Researcher: The target is glutathione S-transferase from Candidatus Liptonbacteria: MQTKKQNQKIILHACTKADWQKAQKDQEYKVSSLDSEGFIHCSEADTIIGVANSHWKGRLDLVLLIIDSVKVKSEIKYELDPKGGKIYPHIYGPLNLDAVIKVKDFLPNSNGIFDKSSLSFLKTKTAV

The starting antibody Fv, numbered sequentially along each chain, is: VH: EVQLQQSGPELVKPGASVKMSCKASGYDFTYSMTHWVKQKPGQGLEWIGYIYYAYGRLKYNEKFKGKATLTSDKSSSTAYMELSSLTSEDSAVYYCARSFTLSYWGQGTLVTVSA VL: DIVMTQSPATLSVTPGDRVSLSCRASQSISSYLHWYRQKSHESPRLLIKYANTLMSGIPSRFSGSGSGSDFTLSINSVEPEDVGVYYCQNNYRQTFTFGSGTKLEIK

Predicted starting complex, target first:
Amino acid sequence: MQTKKQNQKIILHACTKADWQKAQKDQEYKVSSLDSEGFIHCSEADTIIGVANSHWKGRLDLVLLIIDSVKVKSEIKYELDPKGGKIYPHIYGPLNLDAVIKVKDFLPNSNGIFDKSSLSFLKTKTAV
Amino acid sequence: EVQLQQSGPELVKPGASVKMSCKASGYDFTYSMTHWVKQKPGQGLEWIGYIYYAYGRLKYNEKFKGKATLTSDKSSSTAYMELSSLTSEDSAVYYCARSFTLSYWGQGTLVTVSA
Amino acid sequence: DIVMTQSPATLSVTPGDRVSLSCRASQSISSYLHWYRQKSHESPRLLIKYANTLMSGIPSRFSGSGSGSDFTLSINSVEPEDVGVYYCQNNYRQTFTFGSGTKLEIK
Repeated sequence: MQTKKQNQKIILHACTKADWQKAQKDQEYKVSSLDSEGFIHCSEADTIIGVANSHWKGRLDLVLLIIDSVKVKSEIKYELDPKGGKIYPHIYGPLNLDAVIKVKDFLPNSNGIFDKSSLSFLKTKTAV
Repeated sequence: EVQLQQSGPELVKPGASVKMSCKASGYDFTYSMTHWVKQKPGQGLEWIGYIYYAYGRLKYNEKFKGKATLTSDKSSSTAYMELSSLTSEDSAVYYCARSFTLSYWGQGTLVTVSA
Repeated sequence: DIVMTQSPATLSVTPGDRVSLSCRASQSISSYLHWYRQKSHESPRLLIKYANTLMSGIPSRFSGSGSGSDFTLSINSVEPEDVGVYYCQNNYRQTFTFGSGTKLEIK
């Protein structure tokens, strides 16, 4: 269990604008993967583009939740994805909203593909 | 469409072992979490453990460590539970259930331990 | 380990009654509390997840409330098909424990 770390780490989660609006009314964020797998799927800056293109090509209704992992009350585990061999952060429980430090539109390019321009707002945060 | 089909009833002698199956259909078994639950006649539900193939994860209720062994086979989309050193206290219906919140249940496997 | 205590053990009611079933956890489990119904000779069925979220296909007369350690399942107007045993279950921090059940029966 990691309740404190020496340095803070930014993790990312993409969801629809509607889901984020619902979370604000509920005062916590829940998603269907909590029911099916017991955790919320998250990414880091170097993996989120691949995930987005695998699942959400052409979507214009997404936002990116910029999450300070130190403020997350639920347990975070870094686990190997069985498909791709990469390690991803997983939040094992609902996400408390005070851990979400910023919410930004998450948009693909004109061809419907997510690329580095989709993350231009993260330039200073990806150095963590 | 999502279905869990459990193996048929078992009549076994004390001291023996039994292995039962839970075959899944209608989804990708790689991301399949399978729970097992015990229910003695006229009694409540007791969680045994789960197996999650994708992450190679097993978790047991401490009470059932040494009694139950959970395995799975991706190629057949089947989860298994083996019960060892059977006694009359093991006579029960055993359910498999899918998803972290136990959303989908098999029909149960009746195990009767009789001398 | 987290102990789940249900009360009453048996509840005998008349159709149309409003009923409440209690579930108490031995420590806070936030909203990680789920309700199941098991009818005679059937597998359990998930009714409510995360304390208050009604599963698809479950009648609106069912509702759940509570957080922390005290939880309630309510049936606004009991119908004959509601007979069965109701179990609460927690999955807090990947522990999975059921309560002892409340039997709901018609007088």

Modeller: Every structure and binding outcome here is a prediction, with no measurement behind it.

Researcher: How does the first step, heavy Ala54Tyr + light Ser30Leu, compare with the start?

Modeller: It probably outperforms it and becomes the best design so far. Heavy Ala54 only grazes the target's Pro82, whereas tyrosine packs against Pro82 and Asp81 and hydrogen-bonds to Asp81. Light Leu30 just reaches target Lys73. The tyrosine looks like the main contributor, though the changes come together.

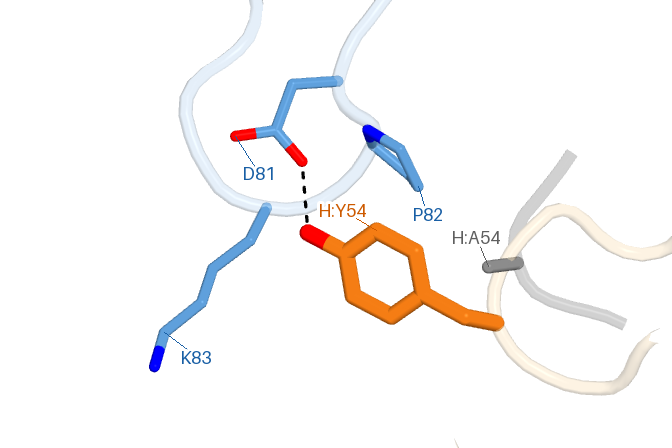
Heavy Ala54Tyr beside target Asp81, Pro82 and Lys83, with the old side chain gray, the new one orange and target residues blue. These views use one predicted model apiece and draw its polar contacts as dashes; some don't hold up in repeat predictions, and the text doesn't count them.

Researcher: Is binding gained or reduced with heavy Ser32Asn + Arg57Leu + Thr101Asn?

Modeller: Neither; it is predicted to stay about level, so these are not kept. Heavy Leu57 gives up arginine's salt bridge to target Glu79 and hydrogen bond to Tyr92. Heavy Asn32 gains packing on target Ser36, which may help compensate, and heavy Asn101 still hydrogen-bonds to target Asp35.

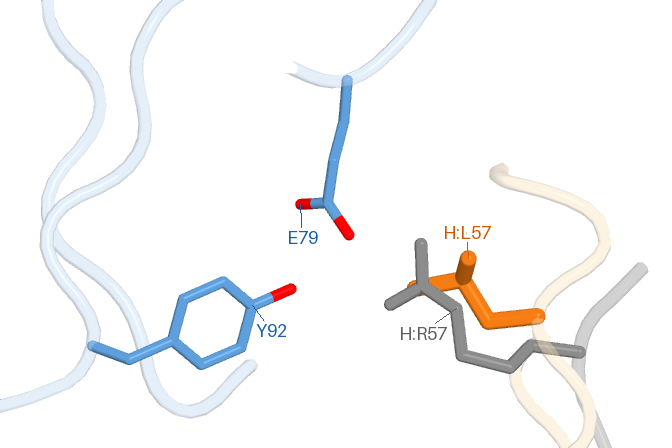
Heavy Arg57Leu near target Glu79 and Tyr92.

Researcher: Would heavy Tyr55Asn + light Tyr50Val raise or lower binding?

Modeller: Lower it sharply, by prediction, with no reliable bound structure. Heavy Tyr55 lies against the target's Phe39, Pro82 and His90, and light Tyr50 against its Leu34 and Pro94. Smaller side chains presumably cannot cover these largely nonpolar patches.

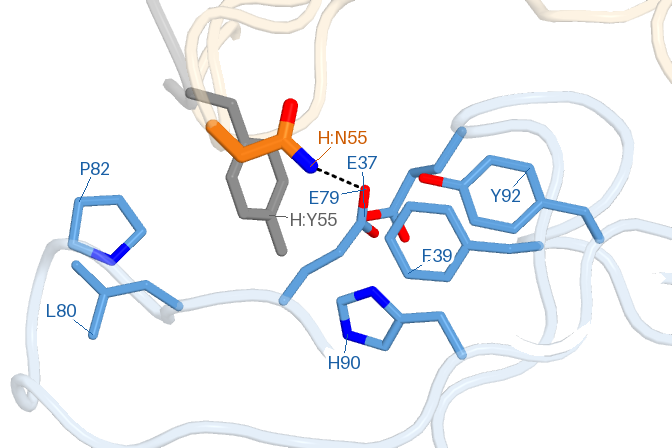
Heavy Tyr55Asn with target residues including Phe39, Pro82 and His90.

Researcher: How does heavy Ser32Asp + Tyr54His + Arg57Leu + Thr101Leu fare?

Modeller: It probably underperforms the best design so far. Heavy His54 keeps the hydrogen bond to target Asp81 but loses the packing, and heavy Leu57 again drops the salt bridge. Heavy Leu101 retains the backbone bond to target Asp35, while heavy Asp32 only brushes Ser36. Since the leucine at 57 also appears in a level step, it may not explain the drop alone.

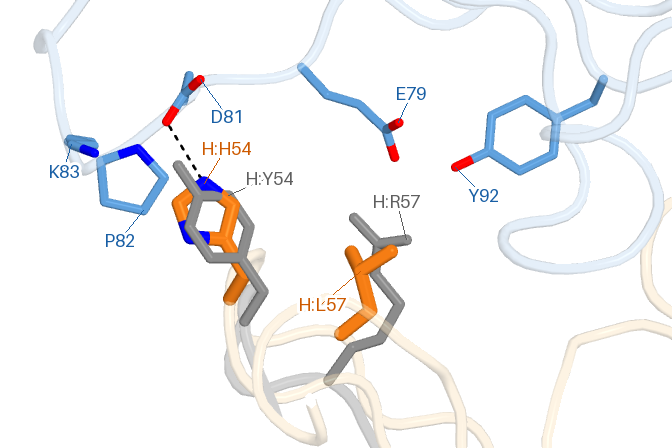
Heavy Tyr54His + Arg57Leu near target Glu79, Asp81, Pro82 and Tyr92.

Researcher: Is binding gained or reduced with light Lys49His + Thr53Asp + Gln94Phe?

Modeller: Greatly reduced, in the prediction, and the complex becomes uncertain. Light Lys49, a framework residue, forms a salt bridge with target Asp35 that a shorter, mostly neutral histidine is unlikely to replace. Light Thr53 hydrogen-bonds to target Lys30, and light Gln94 rests on target Tyr92. Any of the three changes could be responsible.

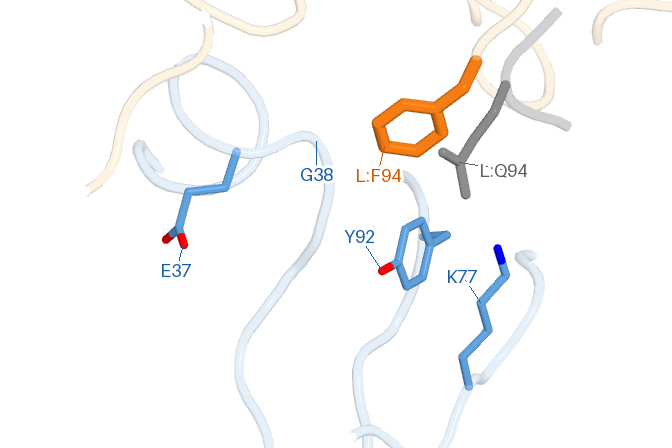
Light Gln94Phe near target Glu37, Gly38, Lys77 and Tyr92.

Researcher: What would heavy Tyr31Leu + Ser99Gly do to binding?

Modeller: Lower it, the prediction says. Both positions sit at the edge of contact, before and after. However, heavy Phe100 loses its backbone bond to target Ser36, and both it and heavy Met33 stop packing on target Glu37. Glycine may loosen CDR-H3, and a new bond from heavy Ser32 to the target's Ser36 backbone seems not to compensate.

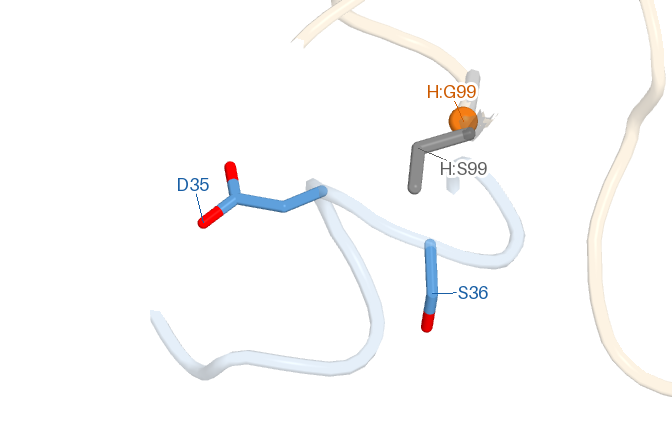
Heavy Ser99Gly beside target Asp35 and Ser36.

Researcher: Evaluate heavy Tyr31His + Tyr52Leu + Tyr54Phe + light Tyr50Phe.

Modeller: It probably falls far short, and no dependable binding mode emerges. Heavy Tyr52 packs on and hydrogen-bonds to target Glu37; leucine has neither its ring nor its hydroxyl. Heavy Tyr54, which bonds to target Asp81, and light Tyr50 lose their hydroxyls too. The blame cannot be divided among the changes.

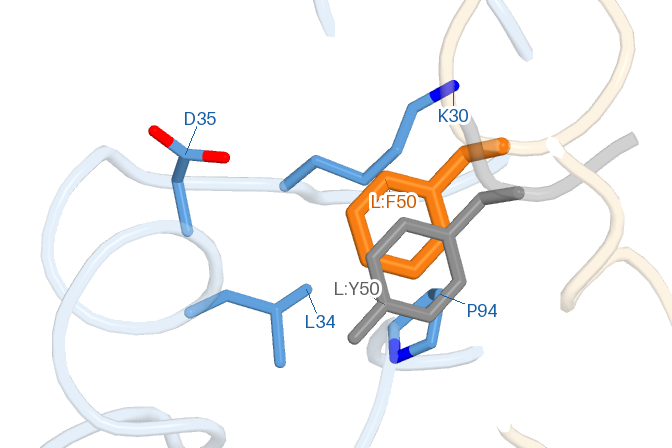
Light Tyr50Phe near target Lys30, Leu34, Asp35 and Pro94.

Researcher: Is binding gained or reduced with heavy Tyr55Ala + Ser99Asp + light Lys49Arg?

Modeller: Predicted binding falls steeply, with no trustworthy placement. Heavy Ala55 removes the ring from the target's Phe39 patch, and heavy Asp99 would put negative charge near target Asp35. Light Arg49 keeps the positive charge, but its own effect is hidden.

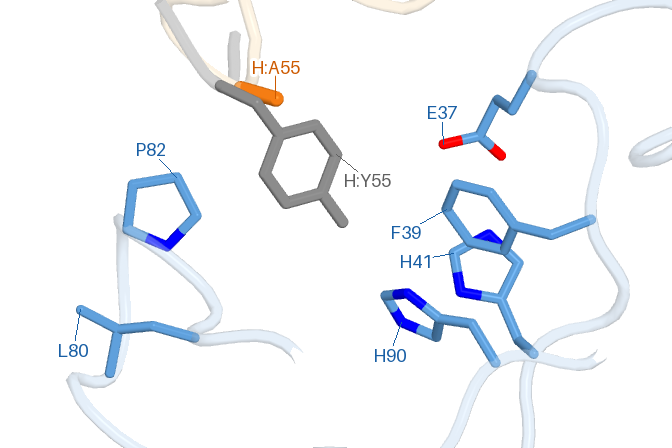
Heavy Tyr55Ala with target residues including Phe39, Pro82 and His90.

Researcher: Would heavy Tyr54Ile + Arg57Met raise or lower it?

Modeller: Lower it, by prediction. Heavy Ile54 still packs on target Pro82 but loses its hold on Asp81, and heavy Met57 hardly reaches target Glu79 or Tyr92. These neighbouring acids seem to prefer polar partners.

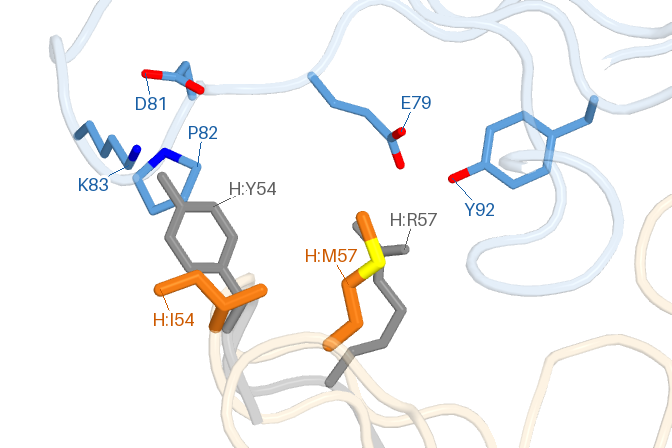
Heavy Tyr54Ile + Arg57Met near target Glu79, Asp81, Pro82 and Tyr92.

Researcher: How does heavy Tyr55Asn + Phe100Ile + light Tyr32Trp + Tyr50His compare?

Modeller: It probably does far worse, and its position on the target is unresolved. Besides heavy Tyr55 and light Tyr50, it replaces heavy Phe100, which packs on target Glu37 and Gly38, and light Tyr32, which bonds to target Ser74 and covers Tyr92 through Pro94. Reshaping so many aromatic contacts plausibly spoils the fit.

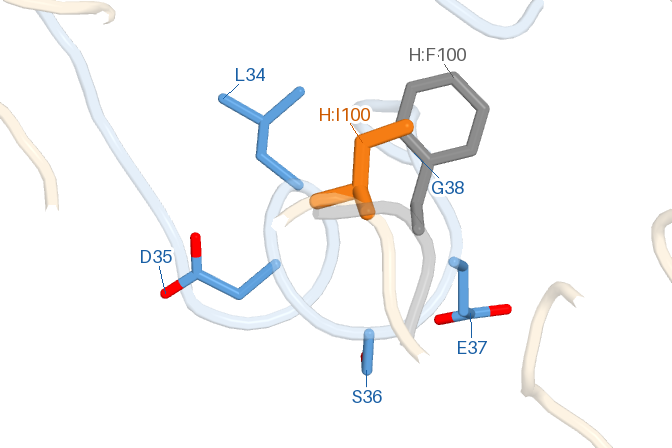
Heavy Phe100Ile beside target Leu34 through Gly38.

Researcher: Is binding gained or reduced with heavy Tyr31Lys + Ser32Asn + Met33His + light Tyr32His?

Modeller: Gained, by a large predicted margin, making this the best design so far. Heavy His33 packs on target Glu37 as methionine did, while heavy Lys31 and Asn32 make only glancing contact. Light His32 touches less than tyrosine did, but heavy Thr101 gains a hydrogen bond to target Asp35, and light Tyr50 one to the target's Leu34 backbone. Lysine may suit this acidic stretch, yet the contacts do not explain so large a gain.

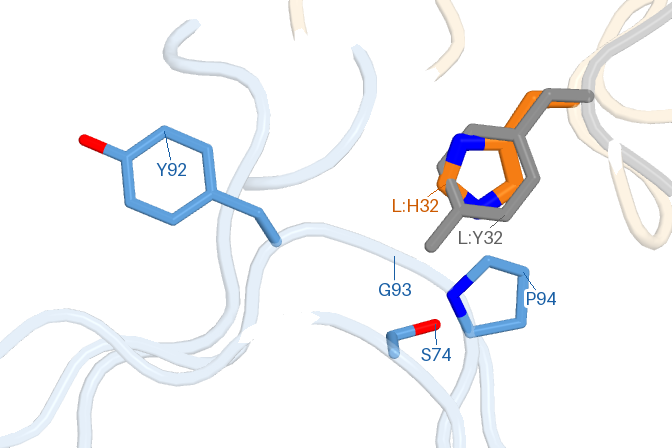
Light Tyr32His near target Ser74, Tyr92, Gly93 and Pro94.

Researcher: Would heavy Thr30Ile + Tyr52Phe + light Met55Val raise or lower binding?

Modeller: Raise it, the prediction says, so all three carry forward. Heavy Phe52 loses the hydrogen bond to target Glu37, heavy Thr101 loses its new one, and the other two changed positions stay clear of the target. The contacts offer no reason for the gain, though the hydroxyl at heavy 52 appears dispensable.

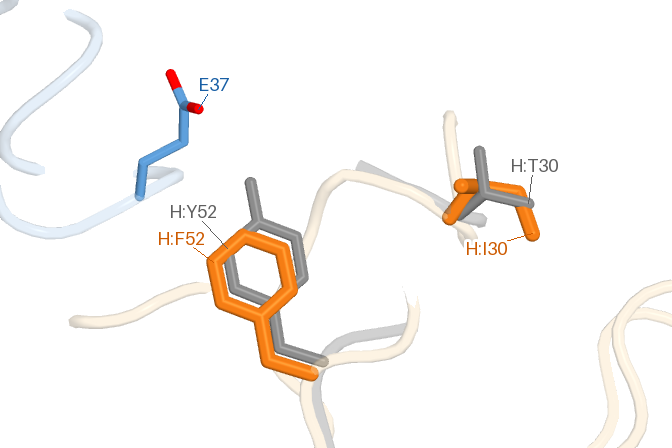
Heavy Tyr52Phe + Thr30Ile, with target Glu37.

Researcher: Evaluate heavy Tyr27Leu + Phe100Tyr + light Leu30Ile.

Modeller: It probably about matches the best design so far, which stays in place. Heavy Tyr100 keeps phenylalanine's packing and its backbone bonds to target Asp35 and Ser36, so the hydroxyl seems to add little. Light Ile30 packs on target Lys73 as leucine does, and heavy 27 remains out of contact.

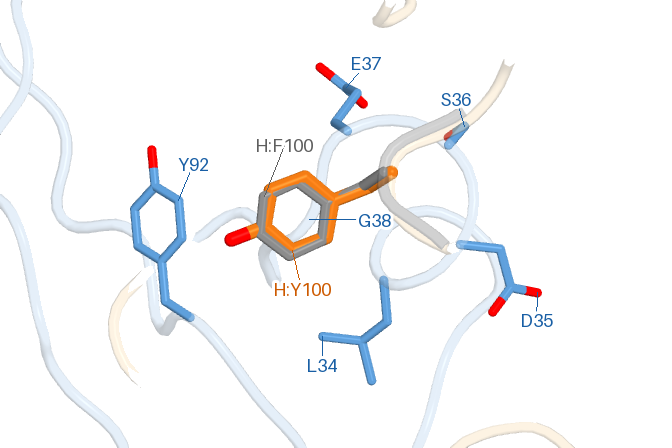
Heavy Phe100Tyr with target Leu34 through Gly38 and Tyr92.

Researcher: Is binding gained or reduced with heavy Arg57Lys + Ser103Asn + light Asn91Ser?

Modeller: Gained, as modelled, and these changes are kept. Heavy Lys57 preserves the salt bridge to target Glu79 and restores the hydrogen bond to Tyr92, which arginine has lost by this point. Heavy Asn103 skims target Asp35, and light 91 has no lasting contact. Lysine is a plausible cause, but is not isolated.

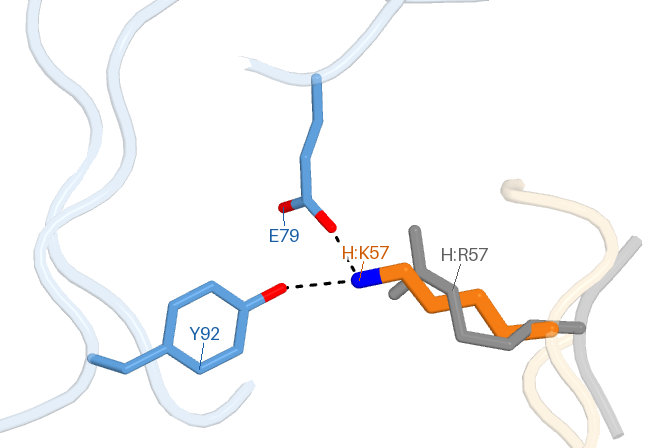
Heavy Arg57Lys near target Glu79 and Tyr92.

Researcher: Would heavy Tyr55Val + light Arg93Ser raise or lower it?

Modeller: Lower it, by prediction. Heavy Val55 leaves target Phe39 and His90 and only grazes Pro82, while light Ser93 forfeits the salt bridge to target Glu75. Heavy Lys57 also ends up near the like charge of target Lys77.

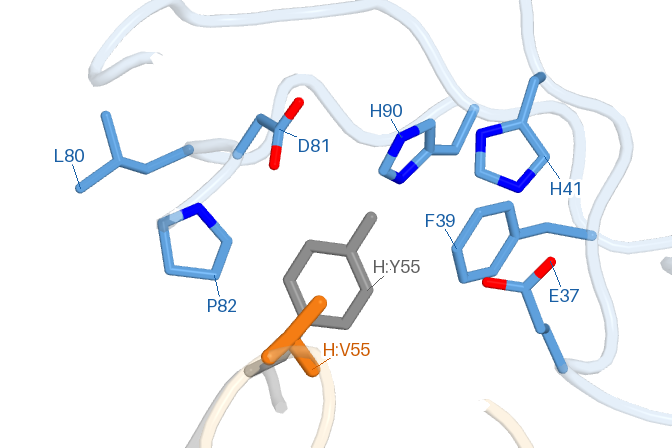
Heavy Tyr55Val with target residues including Phe39, Pro82 and His90.

Researcher: Which design is best overall?

Modeller: The one combining steps 1, 11, 12 and 14, predicted to bind far better than the start, with a confidently modelled interface: VH: EVQLQQSGPELVKPGASVKMSCKASGYDFIKNHTHWVKQKPGQGLEWIGYIFYYYGKLKYNEKFKGKATLTSDKSSSTAYMELSSLTSEDSAVYYCARSFTLNYWGQGTLVTVSA VL: DIVMTQSPATLSVTPGDRVSLSCRASQSILSHLHWYRQKSHESPRLLIKYANTLVSGIPSRFSGSGSGSDFTLSINSVEPEDVGVYYCQNSYRQTFTFGSGTKLEIK

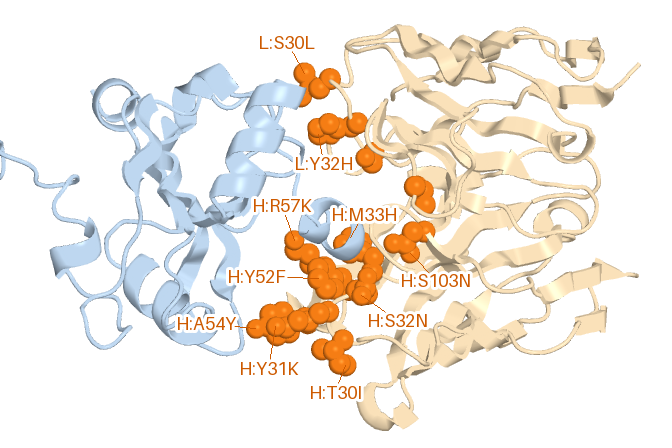
The final complex, with the target pale blue, the binder pale orange and side chains that differ from the start as orange spheres.

Researcher: What does this target want from a binder?

Modeller: The predictions favor positive partners for its acids: light Lys49 at Asp35, heavy Lys57 at Glu79 and light Arg93 at Glu75. They favor rings too: heavy Tyr54 on the target's Asp81 and Pro82, heavy Tyr55 on its Phe39, Pro82 and His90, and light Tyr50 on its Leu34 and Pro94.

The target's Asp35 to Gly38 stretch takes backbone bonds from CDR-H3 and packing from phenylalanine or tyrosine at heavy 100, with heavy His33 and Phe52 against Glu37. Small polar side chains at light 52 and 53 meet target Lys30, and light His32 bonds to target Ser74.

Avoid shrinking heavy Tyr55 or replacing heavy Tyr54, light Tyr50, light Lys49 or heavy Ser99. Every such step is predicted to bind worse, though each includes other changes.